Interviewer: The target is a DUF1905 domain-containing protein from Actinomycetota: MEHEFEFDAQLRLWDARKSDSWTFADLPTSVADEIADLAEGVARGFGSVRVEVTIGTSTWRTSIFPGATTYVLPVKAAVRRAQGVEAGDVARVRLGLVDV

The starting binder is a nanobody, numbered sequentially: EVQLVESGGGLVQAGGSLRLFCAASGFTLSIYDVAWLRQAPGKRREWVAYIIEDGFDGYADSVRDRFTISRDNAKNTVSLQMNSLKPEDTAIYFCAALNANSSSWGFKEENFQHWGQGTQVTVSS

Here is the predicted structure of the unmutated complex.
Amino acid sequence: MEHEFEFDAQLRLWDARKSDSWTFADLPTSVADEIADLAEGVARGFGSVRVEVTIGTSTWRTSIFPGATTYVLPVKAAVRRAQGVEAGDVARVRLGLVDV
Amino acid sequence: EVQLVESGGGLVQAGGSLRLFCAASGFTLSIYDVAWLRQAPGKRREWVAYIIEDGFDGYADSVRDRFTISRDNAKNTVSLQMNSLKPEDTAIYFCAALNANSSSWGFKEENFQHWGQGTQVTVSS
């Protein structure tokens, strides 16, 4: 991937009131600003950007979405189980832009 | 055989509420990302709300805080609760589904594999 980023992010629950709430990571604002500039004109619906993500030994393709202050990355249950991570943990994230 | 069908549309006064449903038959919605789009007369189709396979959801700015998308995998449905409706919400509403494991996925209309026929929502002032 030509545009690739690496950072630590704390995993958080989207809605802590729900027992089946999903988990996500906020991108650092500096990374999000770079991605927003690069994705100008190629963003998909809802301002989403396609990415390939690696956490530990798990690599998958997904989208990041605009959140309240930065892009948010949903981290699906299969990845969390494979990597032994949960909300509250810090994960090392590698994230590359797809089709940018 | 494979169908995605919207229901719950109708006529409502401004300030009112409607709940739309998107029901799948012939395939399992639980492994799909689902989006609602709408098309008002004379306008381009626009994105309204989405819910991905894992339940993460999001909304267009114009409907944020008024609309809620939900997934019910037991009923093989996705719904859109629309509150505080405005005349500007008048449109044909479509639900569309994209397999979450598709290698060419992304919220681009051409990537969506299943589309409903649409349901009309009309909000009178």

Designer: Every structure and effect on binding here is a model's prediction, and nothing is measured.

Interviewer: The first mutant changes the binder's tyrosine 50 to methionine, in CDR2, where the tyrosine rests against the target's Phe46 and Phe65. Does it bind better or worse than the start, our baseline?

Designer: Worse; predicted binding drops. The model finds no reliable placement for it. A flexible chain may be a poor substitute for a ring against these phenylalanines.

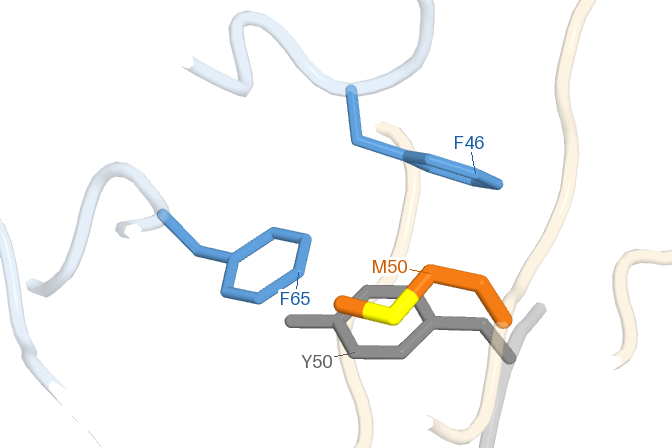
Tyrosine 50 to methionine near target Phe46 and Phe65, with the old side chain gray, the new one orange and target residues blue. Only one of the repeated predictions is pictured each time, with dashes for its possible hydrogen bonds; the description keeps to bonds found in a majority of the models.

Interviewer: Also in CDR2, Asp54 lies against target Lys76. How does changing aspartate 54 to tryptophan affect the favorability of binding?

Designer: It goes down in the prediction, and the binding position becomes uncertain. A small, acidic residue probably suits the positive lysine better than a bulky, neutral one.

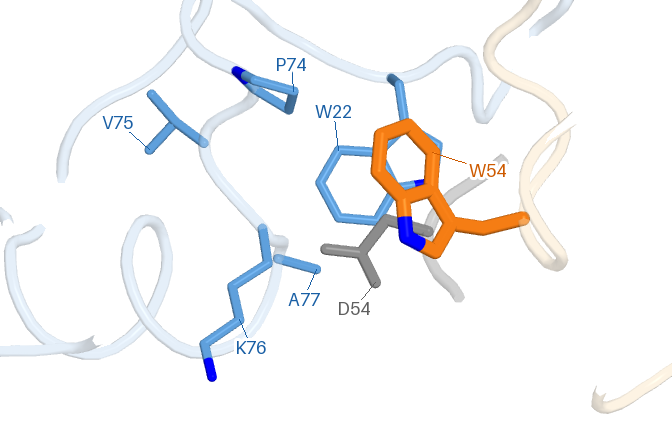
Aspartate 54 to tryptophan, near target Trp22, Pro74 and Lys76.

Interviewer: Back at the ring touching target Phe46 and Phe65, would you expect tyrosine 50 to phenylalanine to improve, impair or maintain binding?

Designer: I expect it to maintain binding, so the baseline stays. The binder shifts, but the new ring meets the same partners, suggesting the hydroxyl is dispensable.

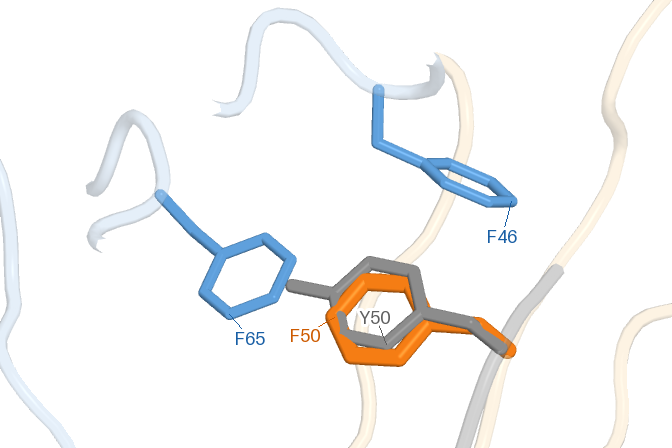
Tyrosine 50 to phenylalanine, beside target Phe46 and Phe65.

Interviewer: At that same aromatic contact, does the binder do better with tyrosine 50 to asparagine?

Designer: No, it is predicted to do worse, with no dependable complex. A short, polar amide presumably cannot cover the hydrophobic surface that a ring does.

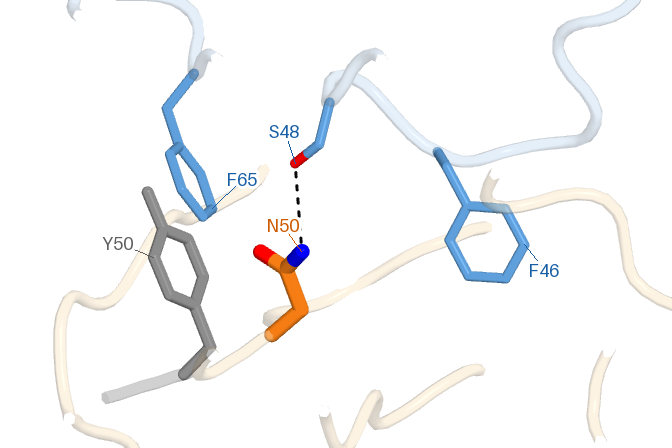
Tyrosine 50 to asparagine, with target Phe46, Ser48 and Phe65.

Interviewer: Asp57 in CDR2 only grazes target Trp14. Does aspartate 57 to proline make a better binder than the baseline?

Designer: Yes, it is the better binder as modelled, and becomes the baseline. The proline sits against target Trp22. Its nonpolar ring suits a tryptophan face, and it may also stiffen the loop.

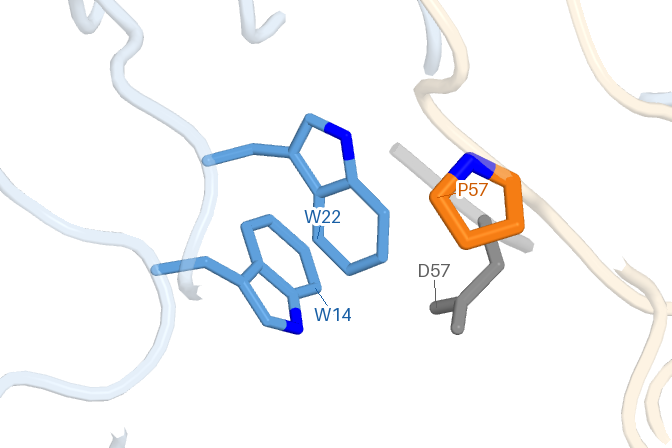
Aspartate 57 to proline, near target Trp14 and Trp22.

Interviewer: With the proline kept, would binding be better or worse after changing aspartate 54 to methionine, at the contact with target Lys76?

Designer: Far worse, by the prediction, and no clear binding position emerges. Methionine is slimmer than tryptophan, so the shared problem may be losing aspartate's charge or short length.

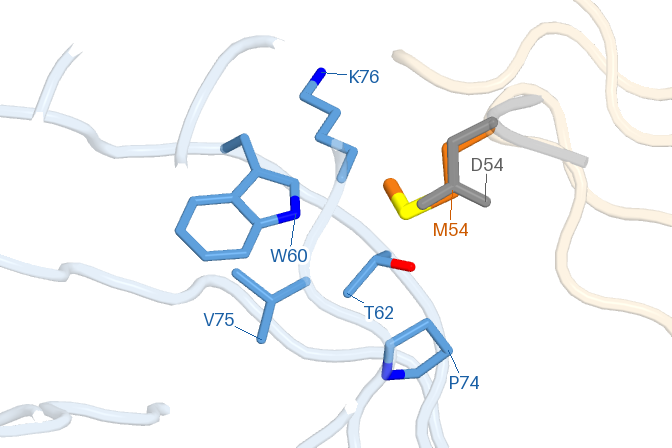
Aspartate 54 to methionine, laid onto the earlier design's pose near target Pro74, Val75 and Lys76.

Interviewer: The backbone of Gly55 in CDR2 hydrogen-bonds to target Trp22. Is glycine 55 to leucine better or worse than the baseline?

Designer: Much worse; computed binding drops sharply. The complex is too uncertain to interpret, but the loop may need a backbone shape or close approach that glycine allows.

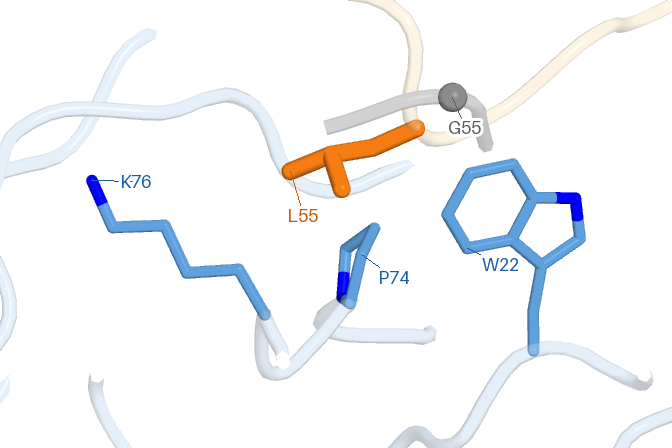
Glycine 55 to leucine, with target Trp22, Pro74 and Lys76.

Interviewer: In CDR3, Trp105 presses against the target's Val49, Asp99 and Val100, and hydrogen-bonds to that aspartate's backbone. What does tryptophan 105 to serine do to affinity?

Designer: Predicted affinity goes up, making this the baseline. The serine hydrogen-bonds to target Arg50, and binder Ser103 gains a backbone hydrogen bond to target Arg61. Despite its contacts, the bulky tryptophan may keep the loop from settling near those arginines.

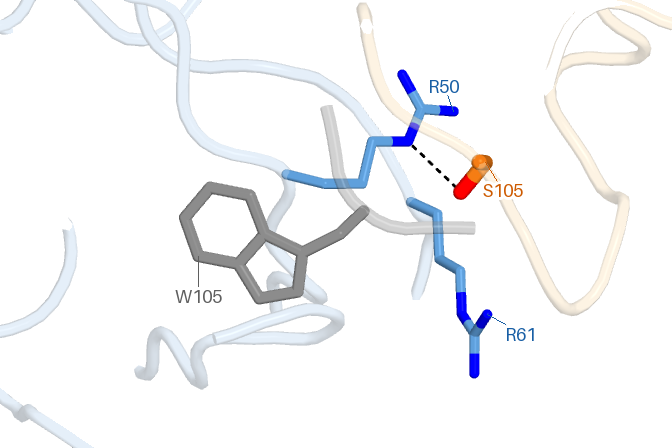
Tryptophan 105 to serine near target Arg50 and Arg61, with the old binder laid onto the new pose.

Interviewer: Phe56 in CDR2 nestles against target Trp22, Phe65 and Pro74. What is your estimate for phenylalanine 56 to isoleucine?

Designer: It is expected to impair binding severely, and the model cannot place the binder with confidence. Isoleucine is hydrophobic too, so this patch probably needs the reach and flat face of a ring.

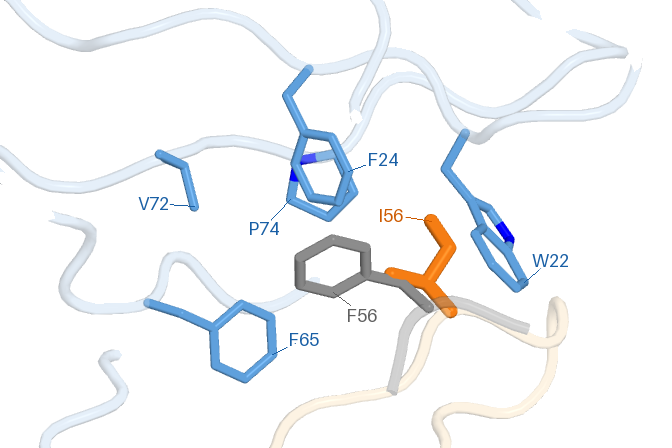
Phenylalanine 56 to isoleucine, among target Trp22, Phe24, Phe65, Val72 and Pro74.

Interviewer: This mutant combines tyrosine 59 to tryptophan in CDR2 with serine 105 to glycine in CDR3. The tyrosine brushes target Phe46, and the serine bonds to target Arg50. Does it bind better?

Designer: Yes, better in the prediction, and both changes join the baseline. Trp59 only skims target Trp14 and Phe46, as Gly105 does target Arg50 and Asp99. Such light contacts don't explain the gain, and neither change can be credited alone.

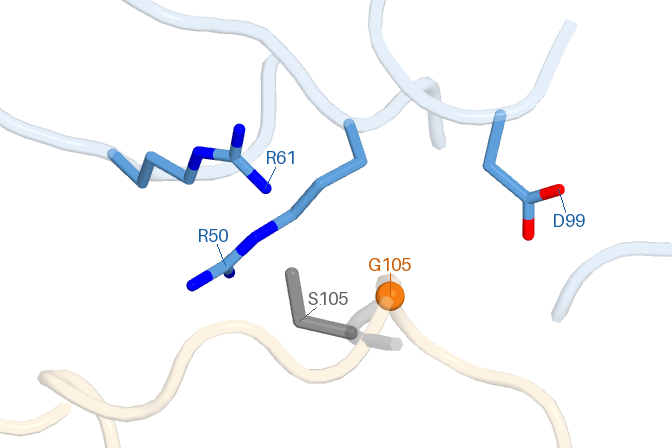
Serine 105 to glycine, near target Arg50, Arg61 and Asp99.

Interviewer: Now pair alanine 35 to valine, in CDR1, with glycine 55 to leucine. The alanine just reaches target Phe46, and the glycine has its backbone bond to target Trp22. Is this a better binder?

Designer: No, it is modelled as a far poorer one. Val35 meets target Phe46, Leu55 meets target Asp20, and Gly105 gains a backbone hydrogen bond to target Arg44. However, the salt bridges from binder Asp33 to target Arg50 and binder Lys108 to target Asp99 disappear. Leucine is the likelier cause, since it is harmful alone.

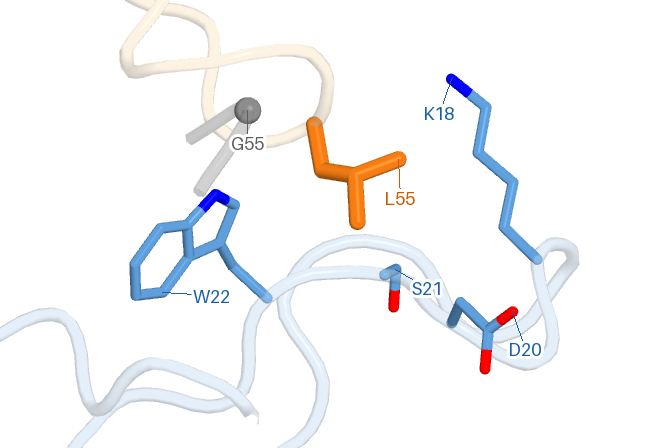
Glycine 55 to leucine, with target Lys18, Asp20, Ser21 and Trp22.

Interviewer: Lys108 in CDR3 has that bridge to target Asp99, but also sits near the target's positive Arg44. Would binding be better or worse after lysine 108 to serine?

Designer: Neither, predicted binding is similar, so lysine stays. The serine hydrogen-bonds to target Arg44 and the backbone of target Ala43. Those bonds and reduced repulsion may offset the lost bridge.

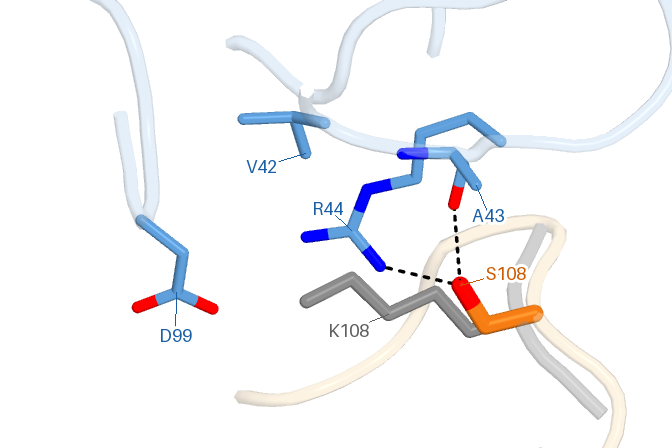
Lysine 108 to serine, near target Ala43, Arg44 and Asp99.

Interviewer: Suppose I am considering tyrosine 50 to leucine, replacing the ring against target Phe46 and Phe65. Does it bind better or worse than the baseline?

Designer: Worse; predicted binding falls steeply. Leucine still touches both, and binder Phe56 gains contact with target Phe65, so the contacts alone don't explain it. With only phenylalanine matching tyrosine here, aromatic packing seems to matter.

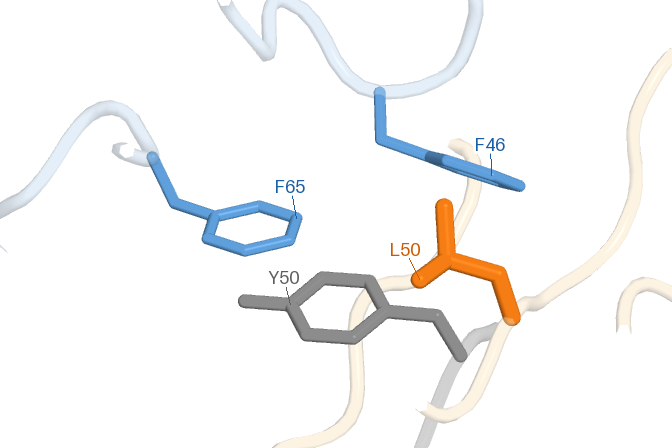
Tyrosine 50 to leucine, beside target Phe46 and Phe65.

Interviewer: The binder's Trp59 makes glancing contact with target Trp14 and Phe46. How is binding affected by tryptophan 59 to valine?

Designer: Computed binding is essentially unaffected, and tryptophan stays. Valine grazes target Phe46, while binder Phe56 picks up target Phe65 and binder Lys108 loses its bridge to target Asp99. A large ring appears unnecessary at this marginal contact.

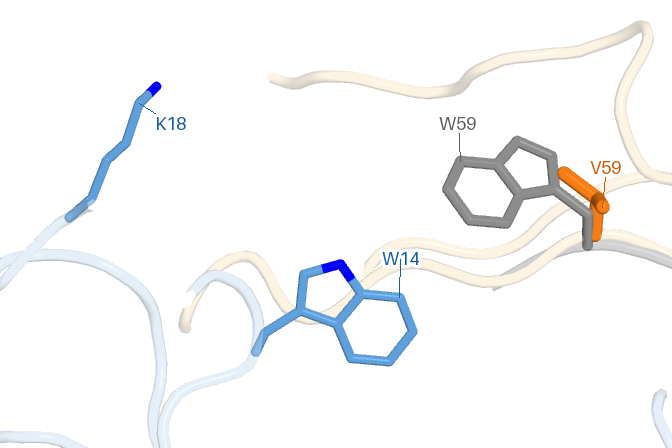
Tryptophan 59 to valine, near target Trp14 and Lys18.

Interviewer: Lysine 108 to aspartate reverses the charge that pairs with target Asp99 and neighbors target Arg44. Does it improve, impair or maintain binding?

Designer: It is predicted to maintain it, leaving the baseline unchanged. The aspartate lies against Arg44 and forms a salt bridge with it, so one charge pair probably substitutes for the other.

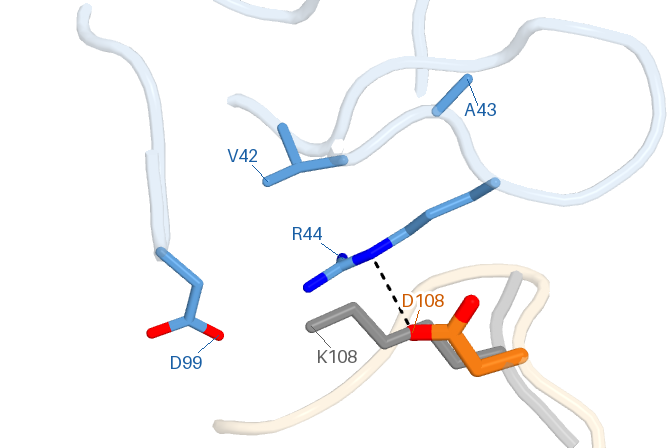
Lysine 108 to aspartate, with target Val42, Ala43, Arg44 and Asp99.

Interviewer: Take isoleucine 52 to tyrosine in CDR2 together with serine 102 to glycine in CDR3. The isoleucine contacts target Phe65 and Pro74, while the serine has no consistent target partner. Is binding better?

Designer: No, it is predicted to be far worse, with no trustworthy arrangement of the complex. Tyrosine might crowd the interface, or glycine might loosen CDR3, but this mutant cannot separate them.

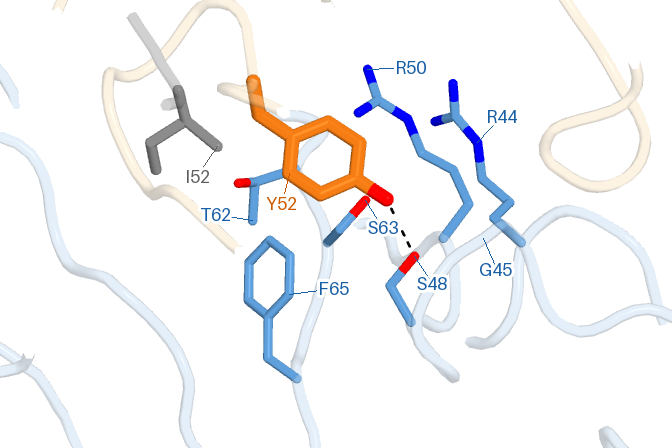
Isoleucine 52 to tyrosine, near target Ser48, Arg50, Ser63 and Phe65.

Interviewer: At the same contact with target Phe65 and Pro74, does isoleucine 52 to asparagine alone give a better binder?

Designer: No, a much poorer one by prediction. Asparagine keeps only a faint touch on target Pro74, and binder Lys108 loses its bridge to target Asp99. A polar amide likely cannot replace isoleucine's hydrophobic packing.

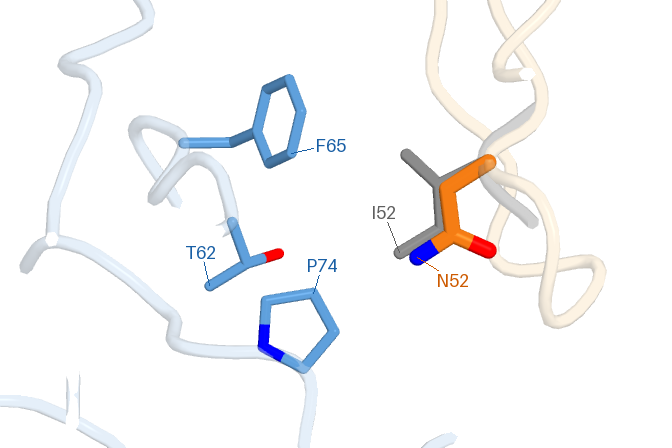
Isoleucine 52 to asparagine, with target Thr62, Phe65 and Pro74.

Interviewer: Which design comes out best overall?

Designer: The one carrying aspartate 57 to proline, tyrosine 59 to tryptophan and tryptophan 105 to glycine, by way of serine. It is predicted to bind far better than the start, with moderate confidence in the modelled interface.

Its sequence is: EVQLVESGGGLVQAGGSLRLFCAASGFTLSIYDVAWLRQAPGKRREWVAYIIEDGFPGWADSVRDRFTISRDNAKNTVSLQMNSLKPEDTAIYFCAALNANSSSGGFKEENFQHWGQGTQVTVSS

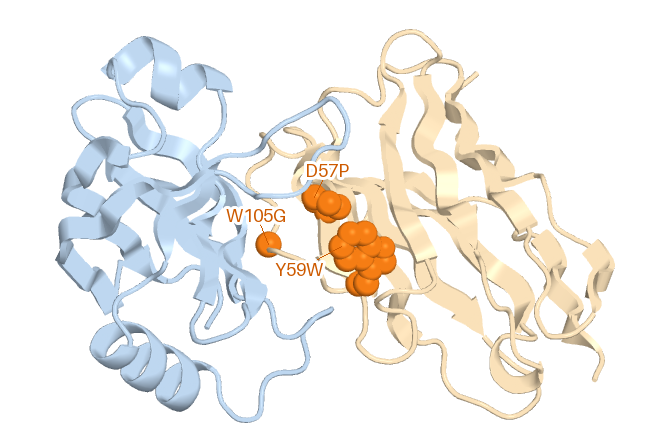
The whole complex, with the target pale blue, the binder pale orange and side chains that differ from the start as orange spheres.

Interviewer: What does this target want from a binder?

Designer: The predictions favor a CDR2 fitted closely to the target's Trp22, Phe46, Phe65 and Pro74. On the binder, that means aromatic rings at 50 and 56, hydrophobic isoleucine at 52, glycine at 55 and proline at 57, with aspartate at 54 beside target Lys76. In CDR3 they favor a small residue at 105, while positions 59 and 108 tolerate varied side chains.

Other modelled contacts go untested by these mutants. Binder Trp47 and Phe107 cover target Gly45 and Phe46, and binder Asp33 and Glu53 form salt bridges with target Arg50 and Lys76, respectively.

The predictions argue against non-aromatic replacements at binder positions 50 and 56, a small polar residue at 52, large neutral ones at 54, and bulk at 55 or 105.